# Side-chain changes in a minibinder against a Natrialbaceae DUF1788 protein

The target was a DUF1788 domain-containing protein from Natrialbaceae.

Target sequence: MDERAERDGGSLQSGADEPGSPETRREDDALEGHELPREVREAVPDWEDPYLDRVSARLMHSYDLEKDVRVGSEQFDLYGELRVESSKHLFHPSVTYANHHMREFLYADRRAGISVADVERLVDLGHELADERVEASDQHRATEFTFVLVVPELPEEVRTFVDGFTDRTLLKYGFHGHYEIHCCVVAPDEEAVVSSARTEIGGAFALWDPLEEPRGGILGRLSGLFSR

Starting minibinder: MEIVIWKIRLGNEELELTEEDRKVVEELLKQIKEGNPKYETENYEVYIYITISMKKYDIYRLNVLDKETKEIMEITVIVLK

Computed backbone of the complex, before any changes:
Amino acid sequence: MDERAERDGGSLQSGADEPGSPETRREDDALEGHELPREVREAVPDWEDPYLDRVSARLMHSYDLEKDVRVGSEQFDLYGELRVESSKHLFHPSVTYANHHMREFLYADRRAGISVADVERLVDLGHELADERVEASDQHRATEFTFVLVVPELPEEVRTFVDGFTDRTLLKYGFHGHYEIHCCVVAPDEEAVVSSARTEIGGAFALWDPLEEPRGGILGRLSGLFSR
Amino acid sequence: MEIVIWKIRLGNEELELTEEDRKVVEELLKQIKEGNPKYETENYEVYIYITISMKKYDIYRLNVLDKETKEIMEITVIVLK
Repeated sequence: MDERAERDGGSLQSGADEPGSPETRREDDALEGHELPREVREAVPDWEDPYLDRVSARLMHSYDLEKDVRVGSEQFDLYGELRVESSKHLFHPSVTYANHHMREFLYADRRAGISVADVERLVDLGHELADERVEASDQHRATEFTFVLVVPELPEEVRTFVDGFTDRTLLKYGFHGHYEIHCCVVAPDEEAVVSSARTEIGGAFALWDPLEEPRGGILGRLSGLFSR
Repeated sequence: MEIVIWKIRLGNEELELTEEDRKVVEELLKQIKEGNPKYETENYEVYIYITISMKKYDIYRLNVLDKETKEIMEITVIVLK
């Protein structure tokens, strides 16, 4: 309690929307990468696939990224881990919130085509990964296993299946949170994306759109943690 | 530890970092790492914070309340490992 305030009043609550210049984010992936310190940018792998390289620039501020991972019999061009802890300190000393932990495991791959059976196979893999990796506890809130498939064309039957898909598993009746399987299919040449329920990562893969307020990014996930 | 202050936002504005701002942020981060019951200086208090754990660095997102103006600043800080 030592500092002088210097202020002009006004609200601070809207700091998340920061469209700076009139020339919108036509290179928003590259602009996001430029805002990060060099040490951070140099920790990100290089992909020979220019599409994935640009996607990685959108993800690098939130995810630990790896290229070319294998999980069982599947291979994925891009892997990401996100681990978030949040703490809330209230202005009222009589109310205390506990820390909450969230994790996401992101698996993305470019493929020549996709069927509903392919998506179902990845969902099964997600449940296998959940058996292996979910660390349930009273501080655990959510663990998400997100599969993103990048394809030349998005079949209508796949769009219908993914659009209606939800797969959430409560842990200890919800007392230890949940895990969830998320699916997203992106067809960049068609400028099309479909995402399952509560899957917000699609914006990072939709390079044809500016990344102003991505629901698949940290900001979209953090809004629920603040409960305001 | 090595601290890189990445950005400060007030509403929709990104503010220029002053040396005094850096000192305040460093003190608040110290208190967070020490596990203090509150994280504050004379004029500022951390309202909410989030830590994103990474292999080579951690990212802190702080919502900092200015006690006099009641404005909340969003401060993103990168701490290199």

All structures and outcomes below were predicted computationally, and none was measured.

## L17→I and T51→K

The binder's L17 lay in a loop without steady target contact, while T51 in strand 3 paired with target E85 through backbone hydrogen bonding. Predicted affinity was much higher, and this mutant became the working design. K51 kept the pairing, I17 remained unengaged, and the binder shifted, separating its I50 from target S86. These contacts did not explain the gain.

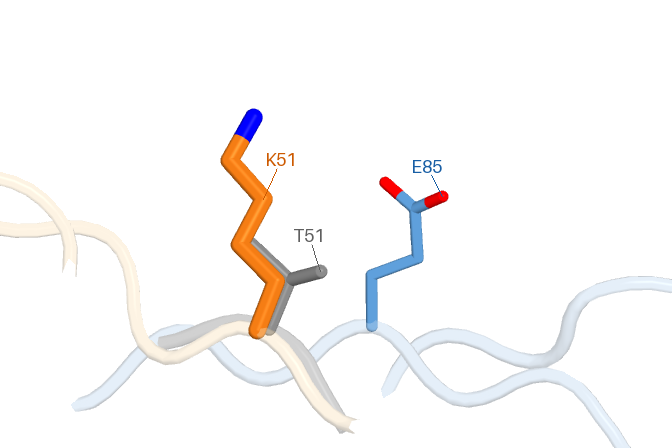
T51→K beside target E85, with the old side chain gray, the new one orange and the target blue. In every panel, a dashed line is a polar contact in that particular model; only those that persist from model to model count as bonds in the text.

## R9→Y and I50→L

R9 in binder strand 1 had no steady partner, whereas I50 in strand 3 rested against the target's helical L222 and F226. Computed binding went down. Y9 reached target R215, which also formed a salt bridge with binder E74. L50 touched target V84, S86, L219 and L222 but left F226, a loss that may have outweighed the additions.

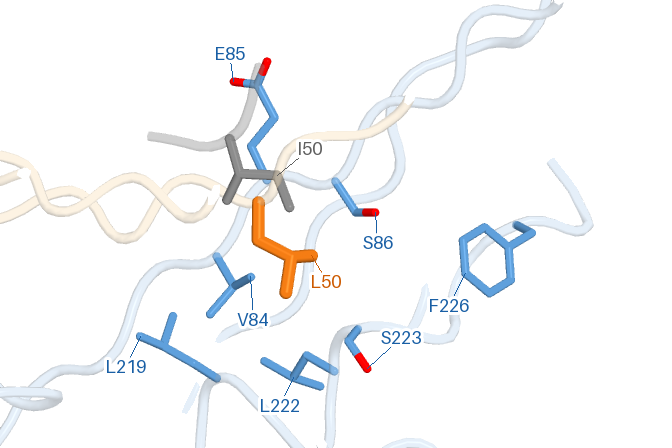
I50→L among target V84, E85, S86, L219, L222, S223 and F226.

## E45→Q and I52→D

In binder strand 3, E45 made no lasting contact and I52 leaned on target I218. The pair was predicted to be severely damaging. The binder could no longer be placed reliably, plausibly because burying a carboxylate against a hydrophobic surface is costly.

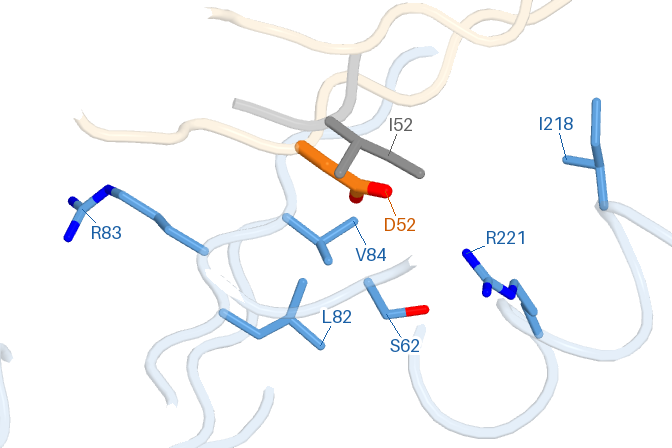
I52→D with target S62, L82, R83, V84, I218 and R221.

## E45→Q and K55→E

The same E45 change accompanied a charge reversal at binder loop residue K55, which lay against target D64, hydrogen-bonded to it through the backbone and formed a salt bridge with E66. The modelled interaction got weaker. Q45 grazed target L90, while E55 kept the backbone bond but lost the bridge. Repulsion from the acidic D64 probably contributed.

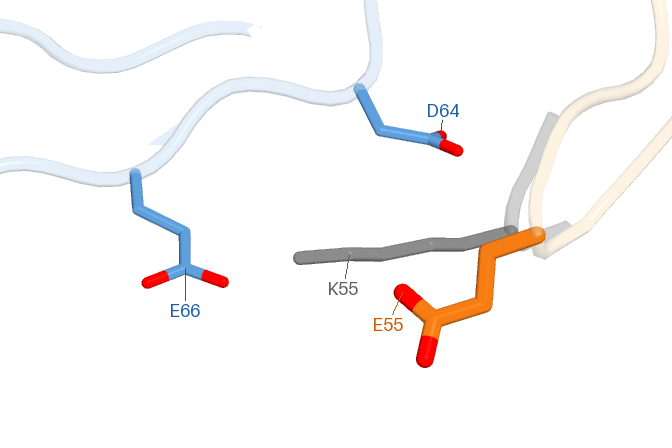
K55→E near target D64 and E66.

## I48→S and I59→K

Binder I48 in strand 3 contacted target K88 and F226, and I59 in strand 4 only brushed target H61. Computed binding went up, and both changes were carried forward. S48 retained F226, and K59 reached target L219. The binder also shifted, bringing its Y39 and V46 onto target Y97 and its K51 against target E85. Better overall seating may have been responsible, though neither change was tested alone.

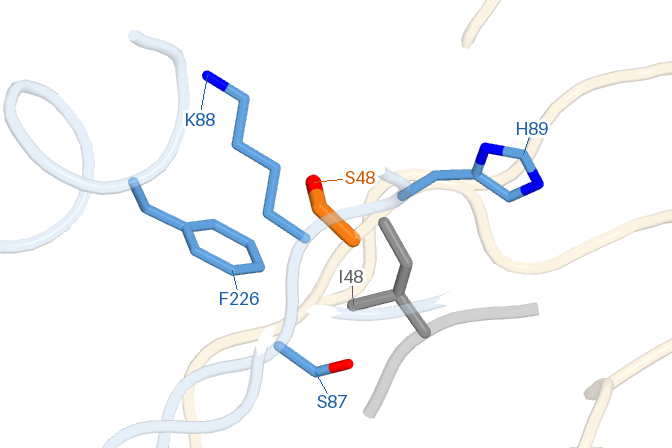
I48→S alongside target S87, K88, H89 and F226.

## M54→R

At the end of binder strand 3, M54 nestled against target H61, S62, Y63 and D64. With arginine there, predicted affinity was much lower. R54 hydrogen-bonded to the target backbone at M60, H61 and Y63 and formed a salt bridge with D64. However, binder I52 lost target S62 and L82, and binder K59 lost target L219. The new polar bonds apparently came at the expense of neighbouring packing.

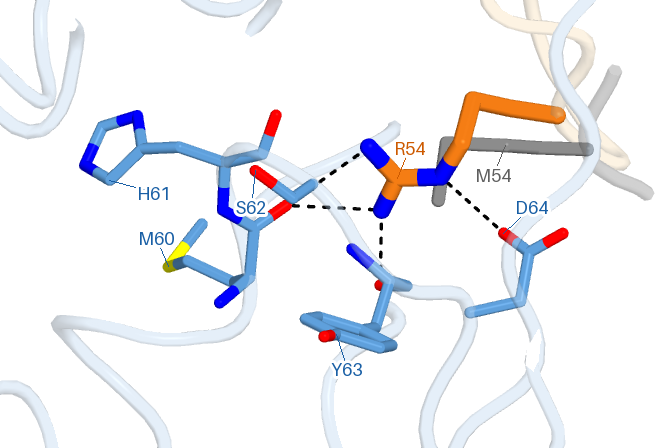
M54→R beside target M60 through D64.

## M73→Y

M73 in binder strand 5 had no steady contact with the target. Tyrosine was predicted to be tolerated, without benefit, and was not retained. Y73 also found no partner, which probably explained the neutrality, although the binder shifted and its M54 slipped off target D64.

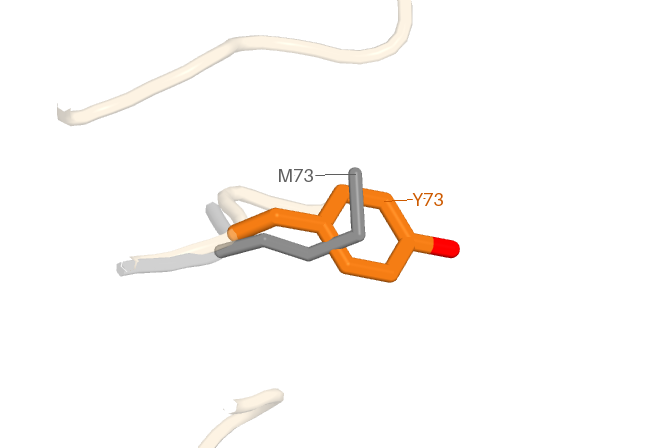
M73→Y, with no target residue close enough to draw.

## R9→I and Y47→R

Binder R9 now sat near the like-charged target R215. Y47 in strand 3 paired with the backbone of target H89 and lay against F91. Computed binding stayed about level, and neither change was kept. I9 had no partner, and R47 preserved the pairing but lost F91. Reduced repulsion may have offset lost packing, or neither mattered much.

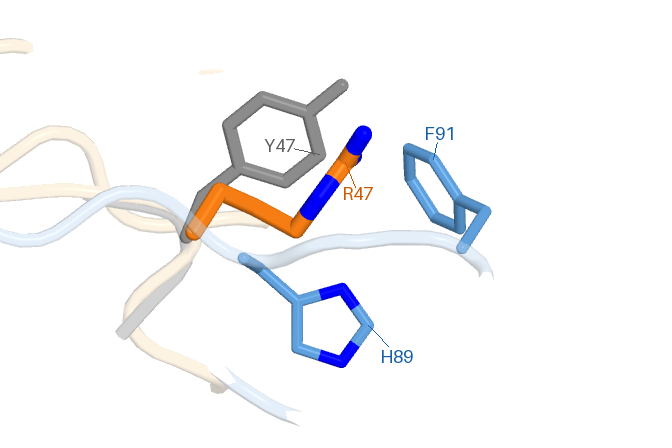
Y47→R next to target H89 and F91.

## K51→N

Binder K51 lay along target E85 as well as pairing with its backbone. Predicted affinity was essentially unchanged, so lysine stayed. N51 kept the pairing and added a hydrogen bond to E85, suggesting that a positive charge was unnecessary here.

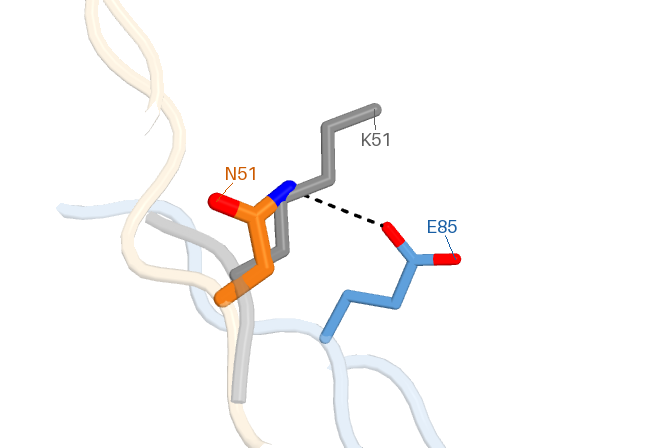
K51→N opposite target E85.

## Y57→G

Y57 in binder strand 4 rested on target L36 and V40. Removing its side chain left the modelled interaction about as strong, and the working design stood. G57 had no steady contact, but binder K56 reached target A43 and binder I78 reached target P37. Packing lost at binder I50 and I52 may have cancelled those gains.

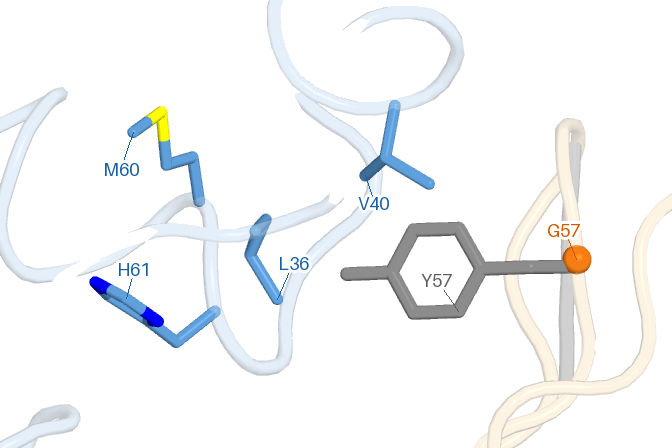
Y57→G near target L36, V40, M60 and H61.

## S48→V and I52→T

Binder S48 touched target F226, and I52 fitted among target S62, L82 and L219. Together, the changes were expected to hurt. V48 kept F226, but T52 only skimmed its neighbours, and binder Y39 and V46 lost target Y97. Threonine was probably too small and polar to replace isoleucine, although valine may have contributed.

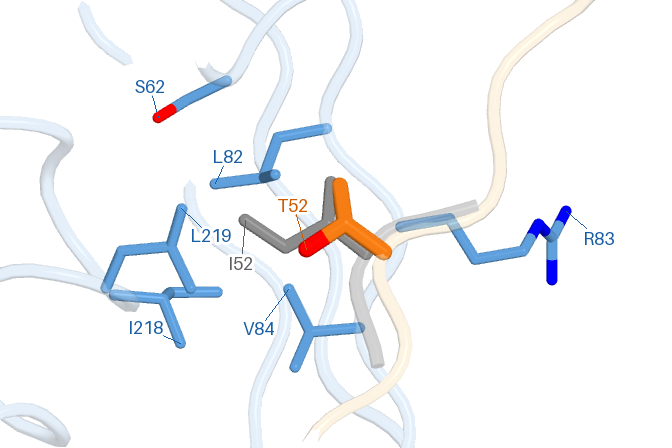
I52→T among target S62, L82, R83, V84, I218 and L219.

## Y49→L and N63→G

Y49 in binder strand 3 covered target S87 and paired with its backbone, while N63 in strand 4 scarcely reached target F226. This mutant had lower predicted affinity. L49 kept only the pairing, G63 had no partner, and binder Y39 and V46 came away from target Y97. Losing the ring, or loosening a strand with glycine, could have accounted for the decline.

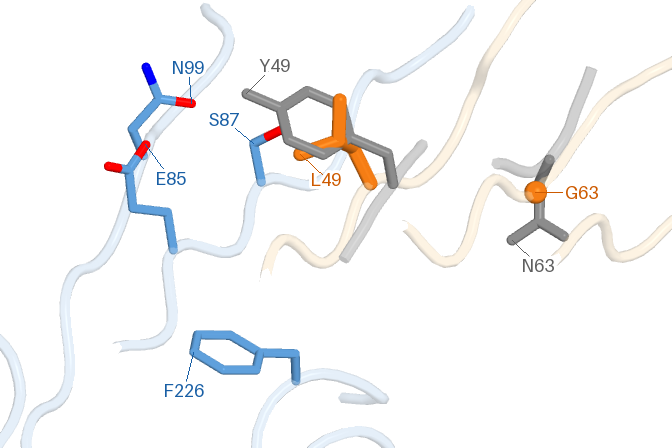
Y49→L and N63→G with target E85, S87, N99 and F226.

## I52→Q and K55→Y

Binder I52 contacted target S62, L82 and L219, while K55 engaged the target's acidic D64 and E66. The modelled interaction weakened. Q52 hydrogen-bonded to the S62 backbone and touched target V84, but gave up L82 and L219. Y55 kept D64 and exchanged the E66 salt bridge for a hydrogen bond and packing. The new contacts seemingly could not replace hydrophobic fit and charge pairing.

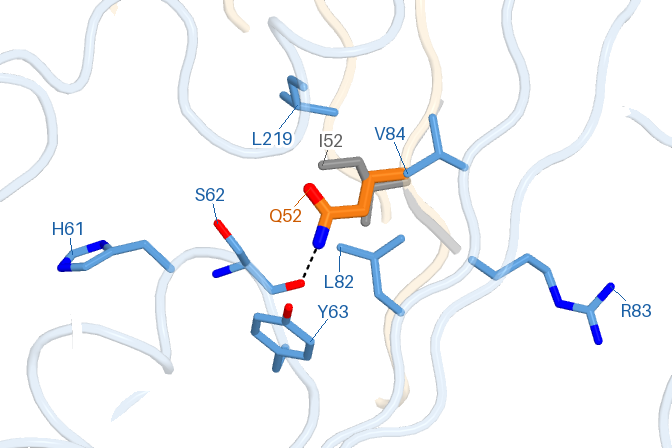
I52→Q amid target H61, S62, Y63, L82, R83, V84 and L219.

## Y57→A

Binder Y57, still against target L36 and V40, was shortened to alanine. The change was predicted to be advantageous and entered the working design. A57 only grazed V40, while binder K56 settled against target E39 and A43, and binder I78 against target P37. Removing the ring probably let neighbours approach, while alanine may have supported the strand better than glycine, preserving the packing of binder I50 and I52.

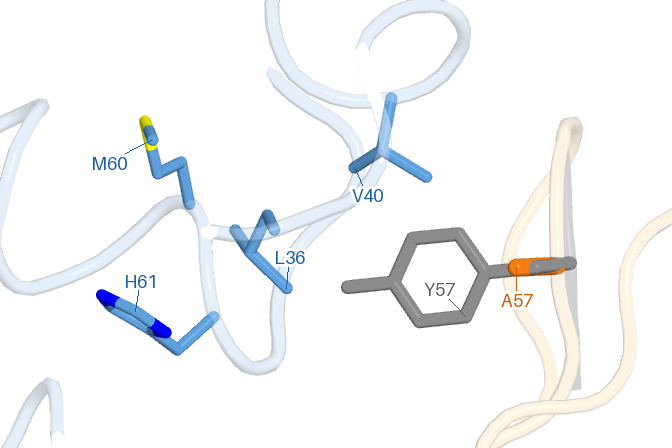
Y57→A near target L36, V40, M60 and H61.

## V46→F and L80→F

The backbone of V46 in binder strand 3 hydrogen-bonded to target Y97, and L80 in strand 5 touched target P37. Computed binding fell. F80 stayed on P37, but F46 lost the bond and merely brushed target H89. The bulkier rings may have displaced the binder, whose K56 lost target E39 and whose K59 lost its bond to target H61.

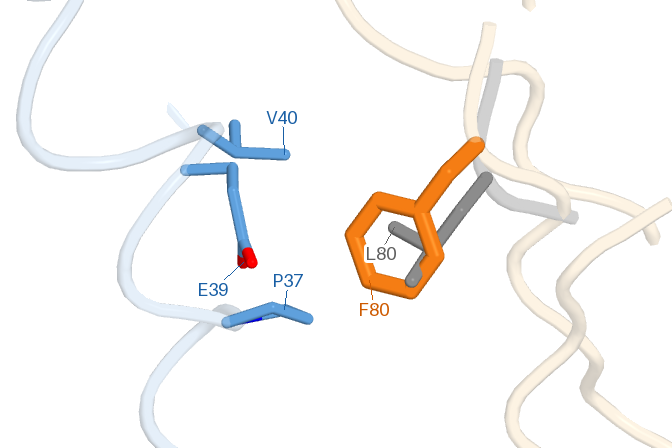
L80→F beside target P37, E39 and V40.

## M73→Y with A57 present

Binder M73, still without a target partner, was replaced in the updated working design. Predicted affinity hardly moved, and methionine was retained. Y73 again made no steady contact, consistent with a position outside the interface.

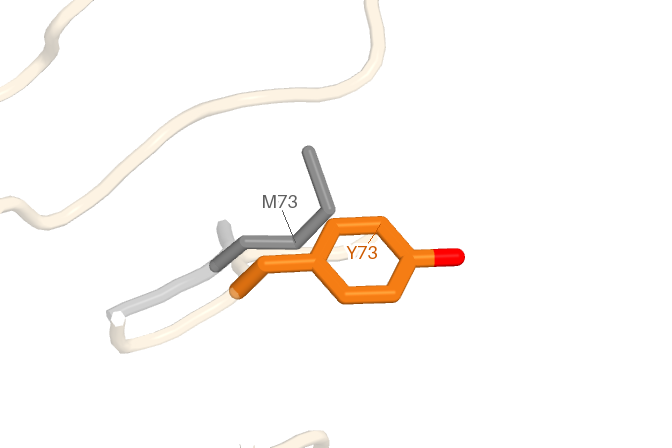
M73→Y, with no target residue within drawing range.

## K51→Y and E74→Q

Binder K51 paired with and lay against target E85, whereas E74 in strand 5 had no steady partner. Computed binding dropped sharply. Y51 kept both E85 interactions and Q74 remained unengaged, but binder Y47, I50 and I52 lost target F91, S223 and L219, respectively. The large ring may have unseated strand 3, though its effect was not isolated.

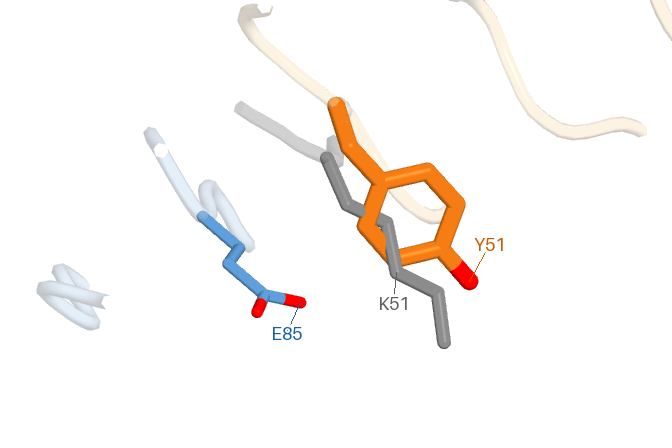
K51→Y opposite target E85.

## The final design and the target's preferences

The best design combined L17→I, I48→S, T51→K, Y57→A and I59→K. Its interface was confidently modelled, and its predicted affinity was much higher than at the start.

Final sequence: MEIVIWKIRLGNEELEITEEDRKVVEELLKQIKEGNPKYETENYEVYSYIKISMKKADKYRLNVLDKETKEIMEITVIVLK

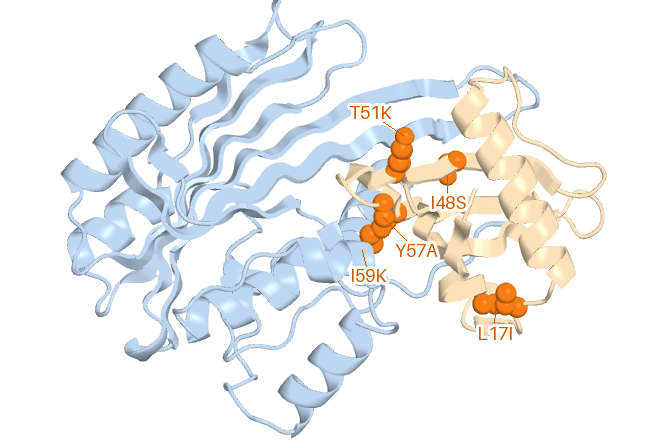
The final complex, with the target pale blue, the binder pale orange and the changed side chains as orange spheres.

The predictions favored a binder whose strand 3 paired, through the backbones of positions 47, 49, 51 and 53, with target H89, S87, E85 and R83. Along that strand they favored tyrosine at 49 over target S87, isoleucine at 50 against target F226, isoleucine at 52 between target L82 and L219, and methionine at 54 against target S62 and D64. Lysine at binder position 55 complemented target E66, lysine or asparagine suited 51, alanine suited 57, and serine at 48 helped in combination with lysine at 59.

They disfavored arginine at binder position 54 and, on the less direct evidence of paired changes, polar or charged residues at 52, loss of the positive charge at 55, and aromatic rings at 46, 51 and 80. Added polar bonds generally failed to compensate for disturbed hydrophobic packing around binder I50 and I52.